User: How does this starting minibinder sit on its target, the sulfurtransferase complex subunit TusC from Gammaproteobacteria?

Target: MKSFLFVMQIDAYDGLKIQEVLDQVLITAAFDQQVSLLLLDDAVYHLLKNQGSGLVGSKDISAIYRSLQIYDIEQIYVEQESLSQRGLNQEQLLIPVTLLSRQKVATTLNSFDHILSA

Starting design: SREEREIFLELAEAVLEAGASKEARKAGRKVVQLIFVGSSEKEIRETVEENRKAFKDKLFREKIAEALERLAEKGFSDSIKRVLKVVQESENQ

Predicted starting complex, target first:
């Protein structure tokens, strides 16, 4: 069993790209690998509870994140500074996350066998 | 793909509706694997037997079968029909 961290950091205005990354996450986890997520920068917007606007694919994205529990993806990290710089807090997110300070991100990355970025 | 995503979501929802026990989650992942690998009927039967604790639960069997029926109606893959066949046969045992 190998540990995988999927780092999502760039804006994925194209809802297709975020869905493709999440498909990869689900396949990896479904075949008995340890999978965790780390969201940085604009990627944090994909987790917002109440978009208030017509988010393309938000229904699909929400369902995908809800299914992560079933595939035992329990470690979902969000960089604290990515939220604060955008005026956001943890209570606005769809799912429970573990906040990491920017200072701790590198240590967290180094604890995984494989790091994949989108 | 959209097909793969729908399979993931349907089976995750079925496991959730069945109570999402540790055994149900494991069995649900095995069902996903069987579909994606295109497993033979023999391999499917072996997997169901290995996970019989989950498949003995009537609610789990019903929810998995309902999800597989919906997926089979969409025509995504013949492996879905093979898995459904075996799951339905386990009801009679």
């Amino acid at each position: 069993m190998k540990s995988f961290l999927f780092v999502m950091q760039i804006d994925a205005y194209d809802g297709l790209k975020i869905q493709e990354v999440l498909d990869q996450v689900l396949i990896t986890a479904a075949f008995d690998q340890q999978v965790s997520l780390l969201l940085l920068d604009d990627a944090v917007y994909h987790l917002l509870k109440n978009q208030g606007s017509g988010l393309v694919g938000s229904k699909d994205i929400s369902a995908i994140y809800r299914s992560l529990q079933i595939y035992d993806i329990e470690q979902i990290y969000v960089e604290q500074e990515s939220l604060s710089q955008r005026g956001l807090n943890q209570e606005q997110l769809l799912i429970p996350v573990t906040l990491l300070s920017r200072q701790k991100v590198a240590t967290t990355l180094n604890s995984f066998d494989h790091i994949l970025s989108a | 793909s959209r097909e793969e995503r729908e399979i993931f979501l349907e089976l995750a929802e079925a496991v959730l509706e069945a109570g999402a026990s540790k055994e149900a989650r494991k069995a649900g992942r095995k069902v996903v694997q069987l579909i994606f690998v295109g497993s033979s009927e023999k391999e499917i039967r072996e997997t169901v037997e290995e996970n019989r604790k989950a498949f003995k639960d009537k609610l789990f069997r019903e929810k998995i079968a309902e999800a597989l029926e919906r997926l089979a109606e969409k025509g995504f893959s013949d492996s879905i029909k093979r898995v459904l066949k075996v799951v339905q046969e386990s009801e009679n045992q």

Advisor: All structures and binding changes here are computed predictions, not observations. Two binder helices lie across a mostly helical surface. On helix 1, F8, L9, A12, V15 and L16 cover a hydrophobic patch that includes target L26, I27, I64, I70 and Y71, while R5 pairs with target D23. Helix 2 offers R25, R29, K30 and Q33 to the target's acidic loop residues D32 and D72, and rests F36 and V37 on target F31. This design is our initial reference.

User: If the reference acquires S to N at position 1, which way does binding move?

Advisor: Probably nowhere; the prediction stays flat. This terminal residue hydrogen-bonds to target D23 through its backbone, which either amino acid can do. S1 stays.

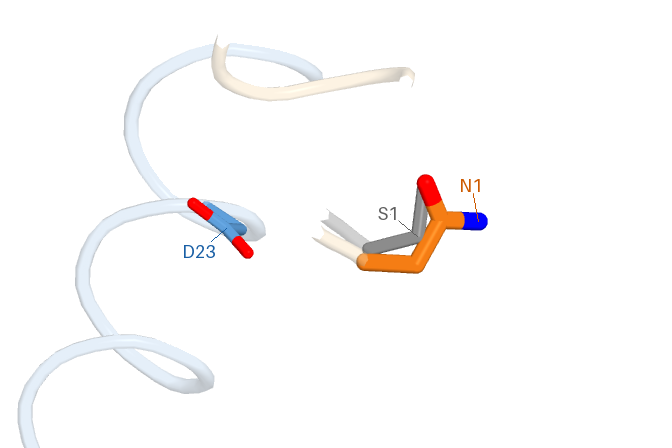
S to N at position 1 near target D23, with the old side chain gray, the new one orange and target residues blue. Here and below, any dashes link polar atoms that lie close in one sampled model; the discussion ignores those that don't recur across predictions.

User: Does A to Y at position 20 reduce binding?

Advisor: Yes, it is predicted to. A20 sits in a binder loop and only grazes target I70. The tyrosine cannot be placed reliably, so contacts offer no explanation. A20 stays.

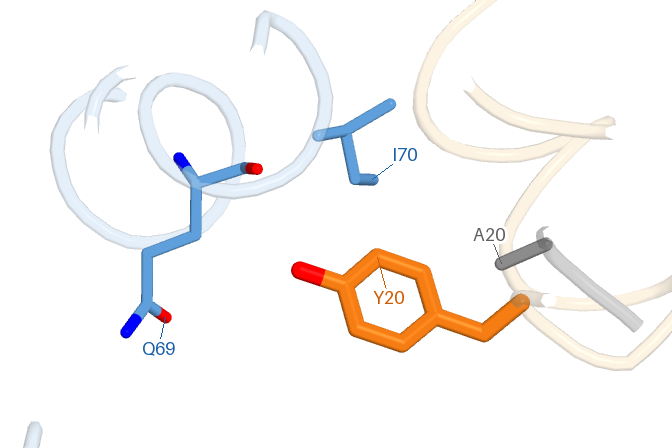
A to Y at position 20, with target Q69 and I70.

User: Would G to M at position 28 make binding weaker or stronger?

Advisor: Much stronger, by prediction. G28, on helix 2, has no lasting contact, whereas methionine reaches target I70 and Y71. Its flexible, nonpolar side chain plausibly fills empty space, even though binder R29 and V32 lose touch with Y71. This mutant becomes the reference.

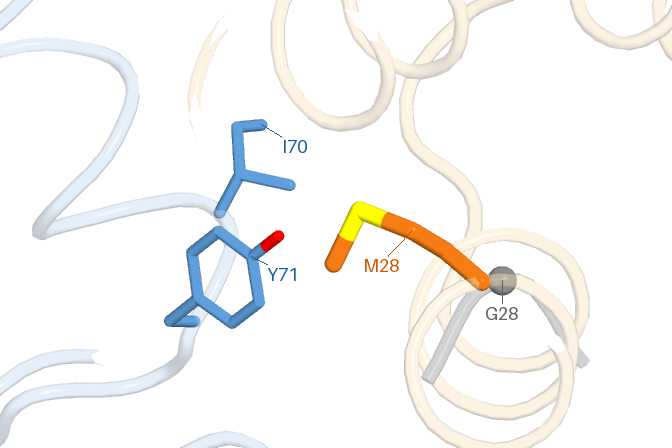
G to M at position 28, with target I70 and Y71.

User: Which better describes E to F at position 4, a stronger binder or a weaker one?

Advisor: Neither; it is expected to bind equivalently. In the reference, E4 on helix 1 lies near the like-charged target D23. Phenylalanine removes that potential repulsion but finds no steady partner itself. E4 is kept.

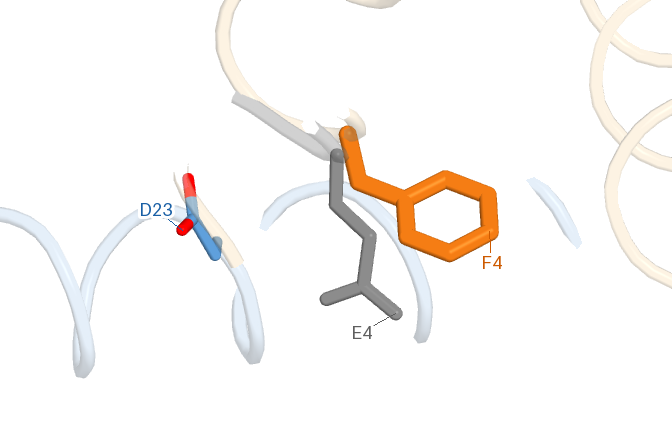
E to F at position 4, with target D23.

User: Is binding lower or higher after F to I at position 8?

Advisor: Essentially the same in the model. Isoleucine gives up the ring's contact with target D23 but still packs against L26, I27 and Y71, and keeps the backbone hydrogen bond to Y71. An aromatic ring seems unnecessary here, though F8 remains in the reference.

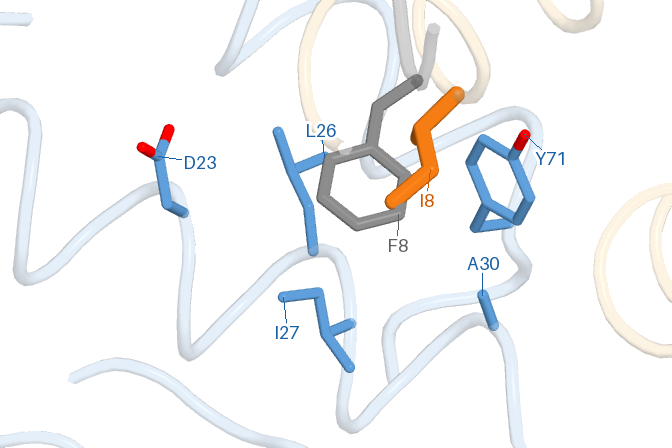
F to I at position 8, with target D23, L26, I27, A30 and Y71.

User: Imagine a mutant differing only by Q to L at position 33. How would its affinity compare?

Advisor: Its predicted affinity is far lower. Q33 hydrogen-bonds to target D32 and the backbone of target A30 while lying against F31. Leucine touches A30 and F31 but can form neither bond, which likely explains the loss. Q33 stays.

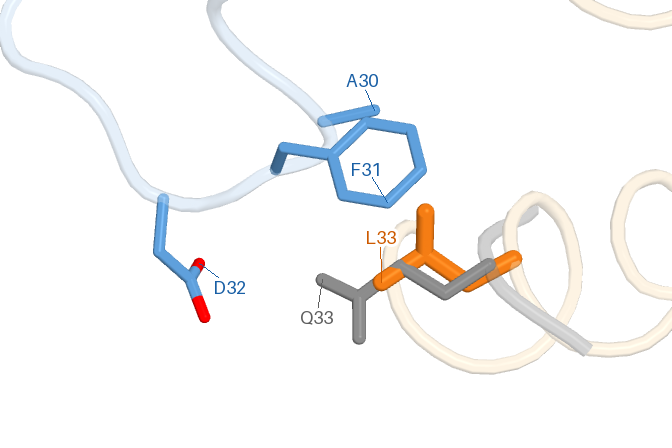
Q to L at position 33, with target A30, F31 and D32.

User: Suppose the reference takes R to I at position 25. Where does binding go?

Advisor: Sharply downward, the model says. R25, on helix 2, both leans on target I70 and forms a salt bridge with target D72. Isoleucine preserves only the packing, and binder V15 also loses I70. The swap is dropped.

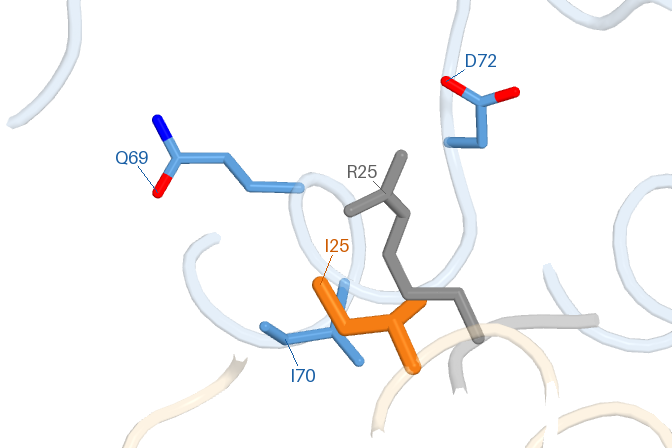
R to I at position 25, with target Q69, I70 and D72.

User: Does R to L at position 25 reduce binding?

Advisor: Yes, the predicted drop is large. Leucine hardly reaches target I70, and binder V15 and M28 lose that residue too. Both hydrophobic replacements forfeit the D72 salt bridge, suggesting that arginine's charge and reach help anchor this region. R25 stays.

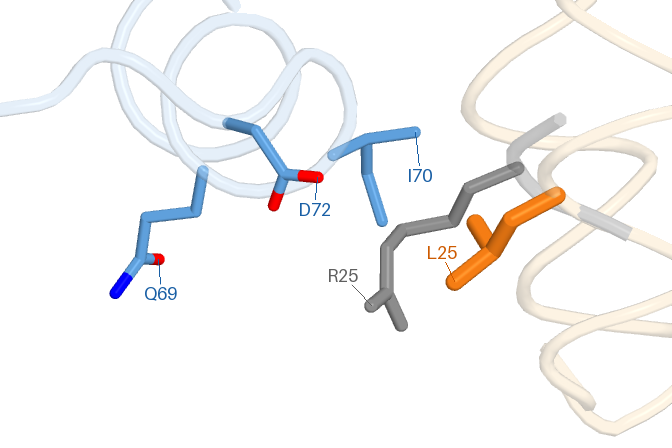
R to L at position 25, with target Q69, I70 and D72.

User: Would R to E at position 5 bind more weakly or more strongly?

Advisor: Probably neither; the predictions are roughly equal. R5 has a salt bridge to target D23 and a hydrogen bond to target Q19. Glutamate loses both and puts a negative charge near D23, but pairs with target K59, which may compensate. R5 is retained.

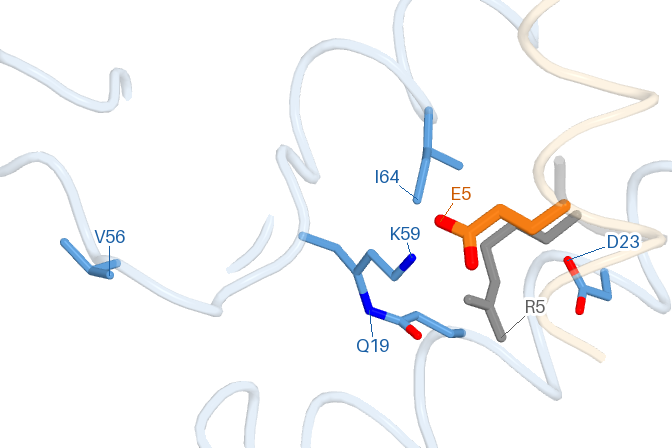
R to E at position 5, with target Q19, D23, V56, K59 and I64.

User: Is the mutant with F to D at position 36 a stronger binder or a weaker one?

Advisor: A weaker one, as modelled. F36, on helix 2, covers target I27 and F31, while aspartate touches only F31. A short, charged side chain is presumably a poor cover for this nonpolar surface. F36 stays.

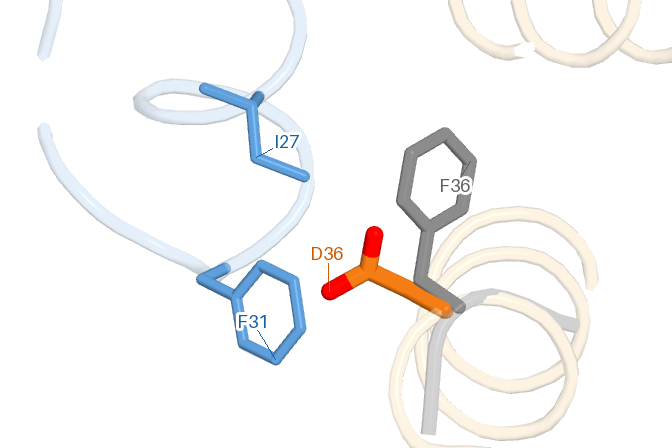
F to D at position 36, with target I27 and F31.

User: After R to N at position 2, is binding lower or higher?

Advisor: Neither; computed binding is about the same. Here at the start of helix 1, neither side chain holds a steady contact with the target. R2 remains.

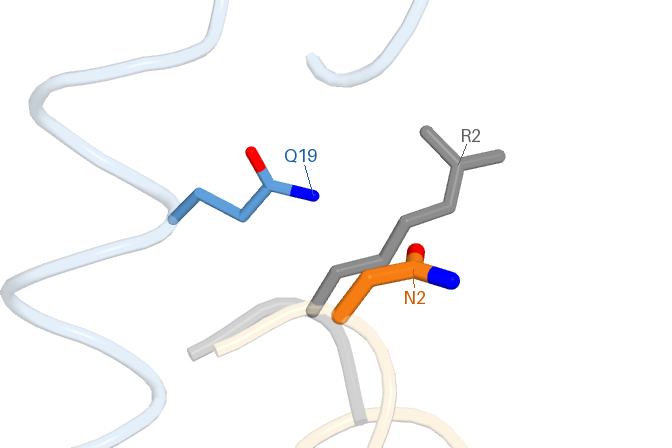
R to N at position 2, with target Q19.

User: How would affinity compare with L to K at position 16 as the only change?

Advisor: It is predicted to be higher than the reference's. L16, on helix 1, just brushes target I70. Lysine packs against I70 and hydrogen-bonds to the backbone of target R66, so its long carbon chain and polar tip both appear useful. This mutant is the new reference, carrying K16 and M28.

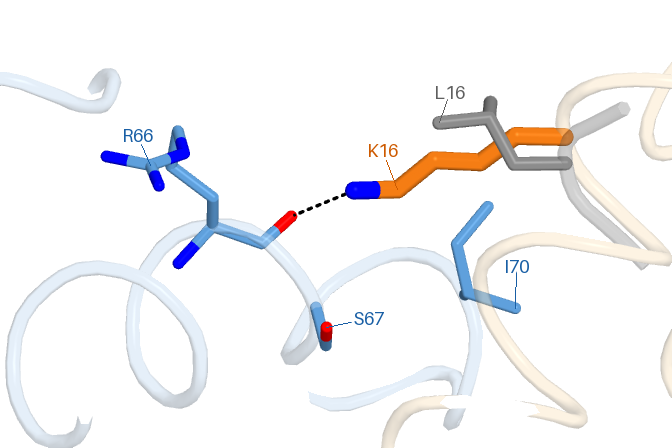
L to K at position 16, with target R66, S67 and I70.

User: If the reference gains R to P at position 2, which way does binding move?

Advisor: Most likely nowhere, according to the model. Proline, like arginine, makes no persistent target contact, and a helix often tolerates it in the first turn. The swap is not carried forward.

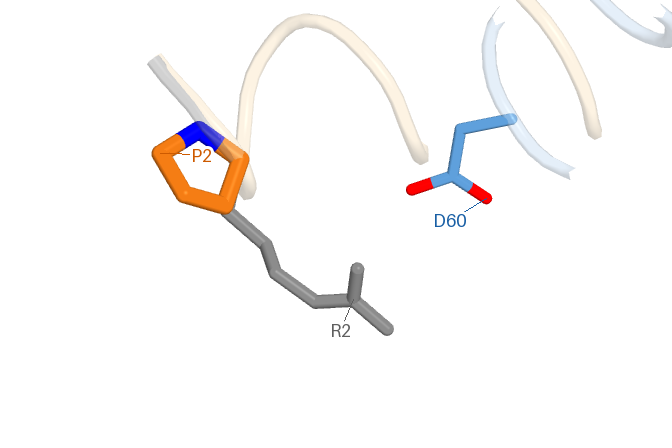
R to P at position 2, with target D60.

User: Does F to L at position 8 reduce binding?

Advisor: No, it increases predicted binding. Leucine keeps the same contacts with target L26, I27 and Y71. Nearby, binder A12 gains contact with Y71 and E4 with I27, while S1 and R5 lose hydrogen bonds. Leucine may let the helix settle better, but isoleucine caused several of the same shifts in an earlier reference without a gain, so contacts only partly explain this. L8 joins the reference.

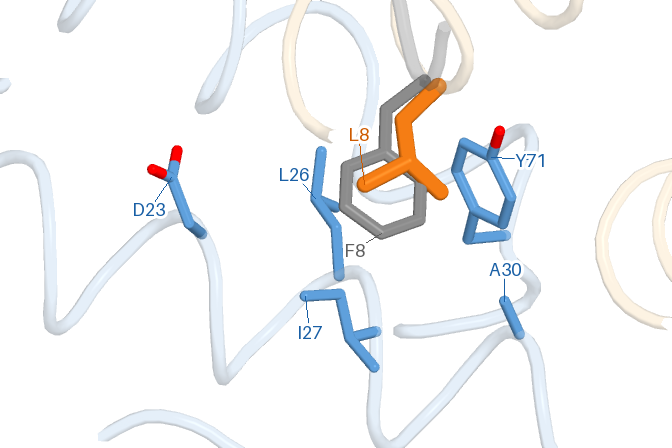
F to L at position 8, with target D23, L26, I27, A30 and Y71.

User: Would K to R at position 30 leave binding weaker or stronger?

Advisor: Probably neither; it is modelled as roughly equal. K30 forms a salt bridge with target D32, and arginine makes no stable contact. That bridge may be dispensable because binder R29 and Q33 also engage D32. K30 stays.

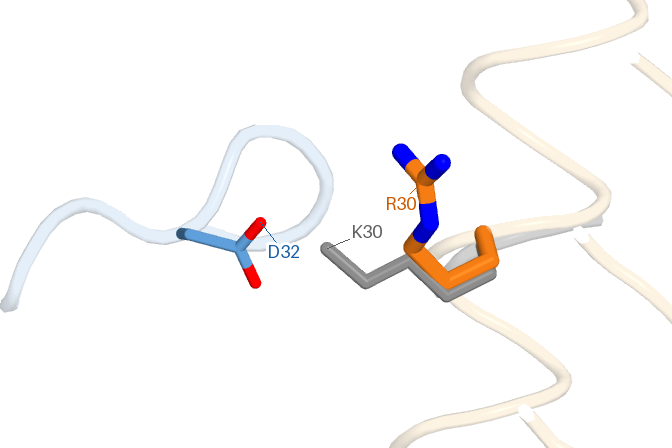
K to R at position 30, with target D32.

User: Does L to H at position 9 give a stronger binder or a weaker one?

Advisor: The prediction is a weaker one. L9 nestles against target A63 and I64, and the more polar histidine holds neither. Binder R5 also loses its salt bridge to target D60, and K16 its bond to target R66, hinting that L9 helps seat helix 1. L9 is kept.

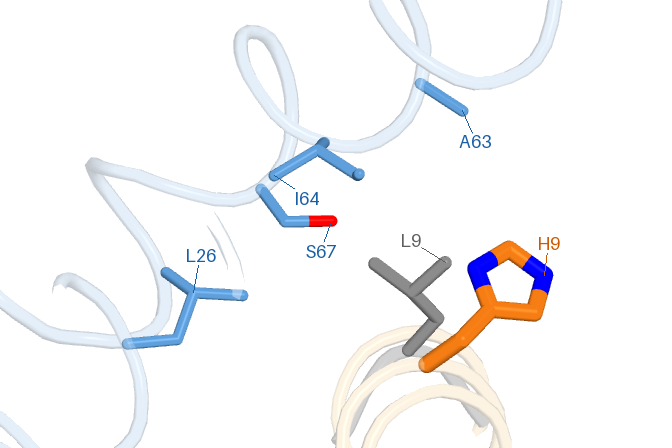
L to H at position 9, with target L26, A63, I64 and S67.

User: In the current reference, is binding lower or higher after F to D at position 36?

Advisor: Lower, as predicted before. Aspartate again keeps target F31 and loses I27. Binder R5 regains a hydrogen bond to target Q19, but that apparently cannot replace the ring's hydrophobic coverage. F36 stays.

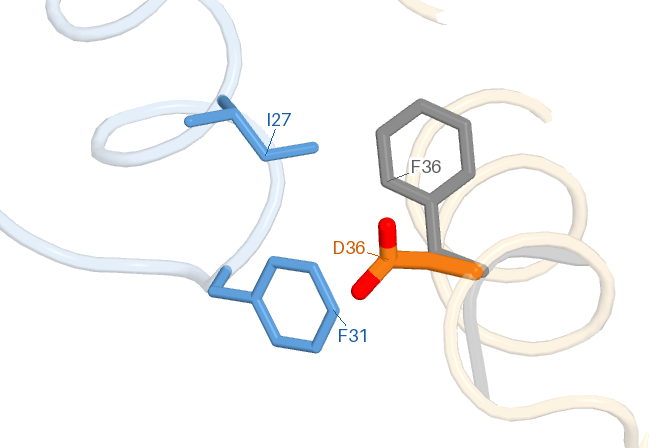
F to D at position 36 in the updated reference, with target I27 and F31.

User: Which design comes out best overall?

Advisor: The one combining G to M at position 28, L to K at position 16 and F to L at position 8. It is predicted to bind far better than the start, and its interface is modelled with confidence.

Final design: SREEREILLELAEAVKEAGASKEARKAMRKVVQLIFVGSSEKEIRETVEENRKAFKDKLFREKIAEALERLAEKGFSDSIKRVLKVVQESENQ

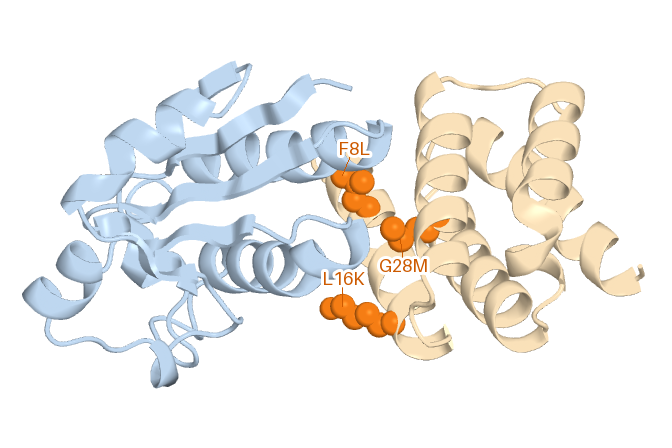
The whole final complex, with the target pale blue, the binder pale orange and side chains that differ from the start as orange spheres.

User: So what does this target want from a binder?

Advisor: The predictions favor hydrophobic coverage held in place by specific polar contacts. On the binder, that means methionine at 28 against target I70 and Y71, leucine at 8 against L26, I27 and Y71, leucine at 9 against A63 and I64, and a large nonpolar group such as phenylalanine at 36 over I27 and F31.

The favored polar residues pack as well as bond: binder R25 reaching target D72, Q33 reaching target D32 and the A30 backbone, and K16 reaching the target R66 backbone. Binder positions 1, 2, 4, 5 and 30 tolerate the swaps tried, so a salt bridge in a model is not automatically essential.

The predictions argue most strongly against trading R25 or Q33 for purely hydrophobic side chains, and also against histidine at 9, aspartate at 36 and tyrosine at loop position 20.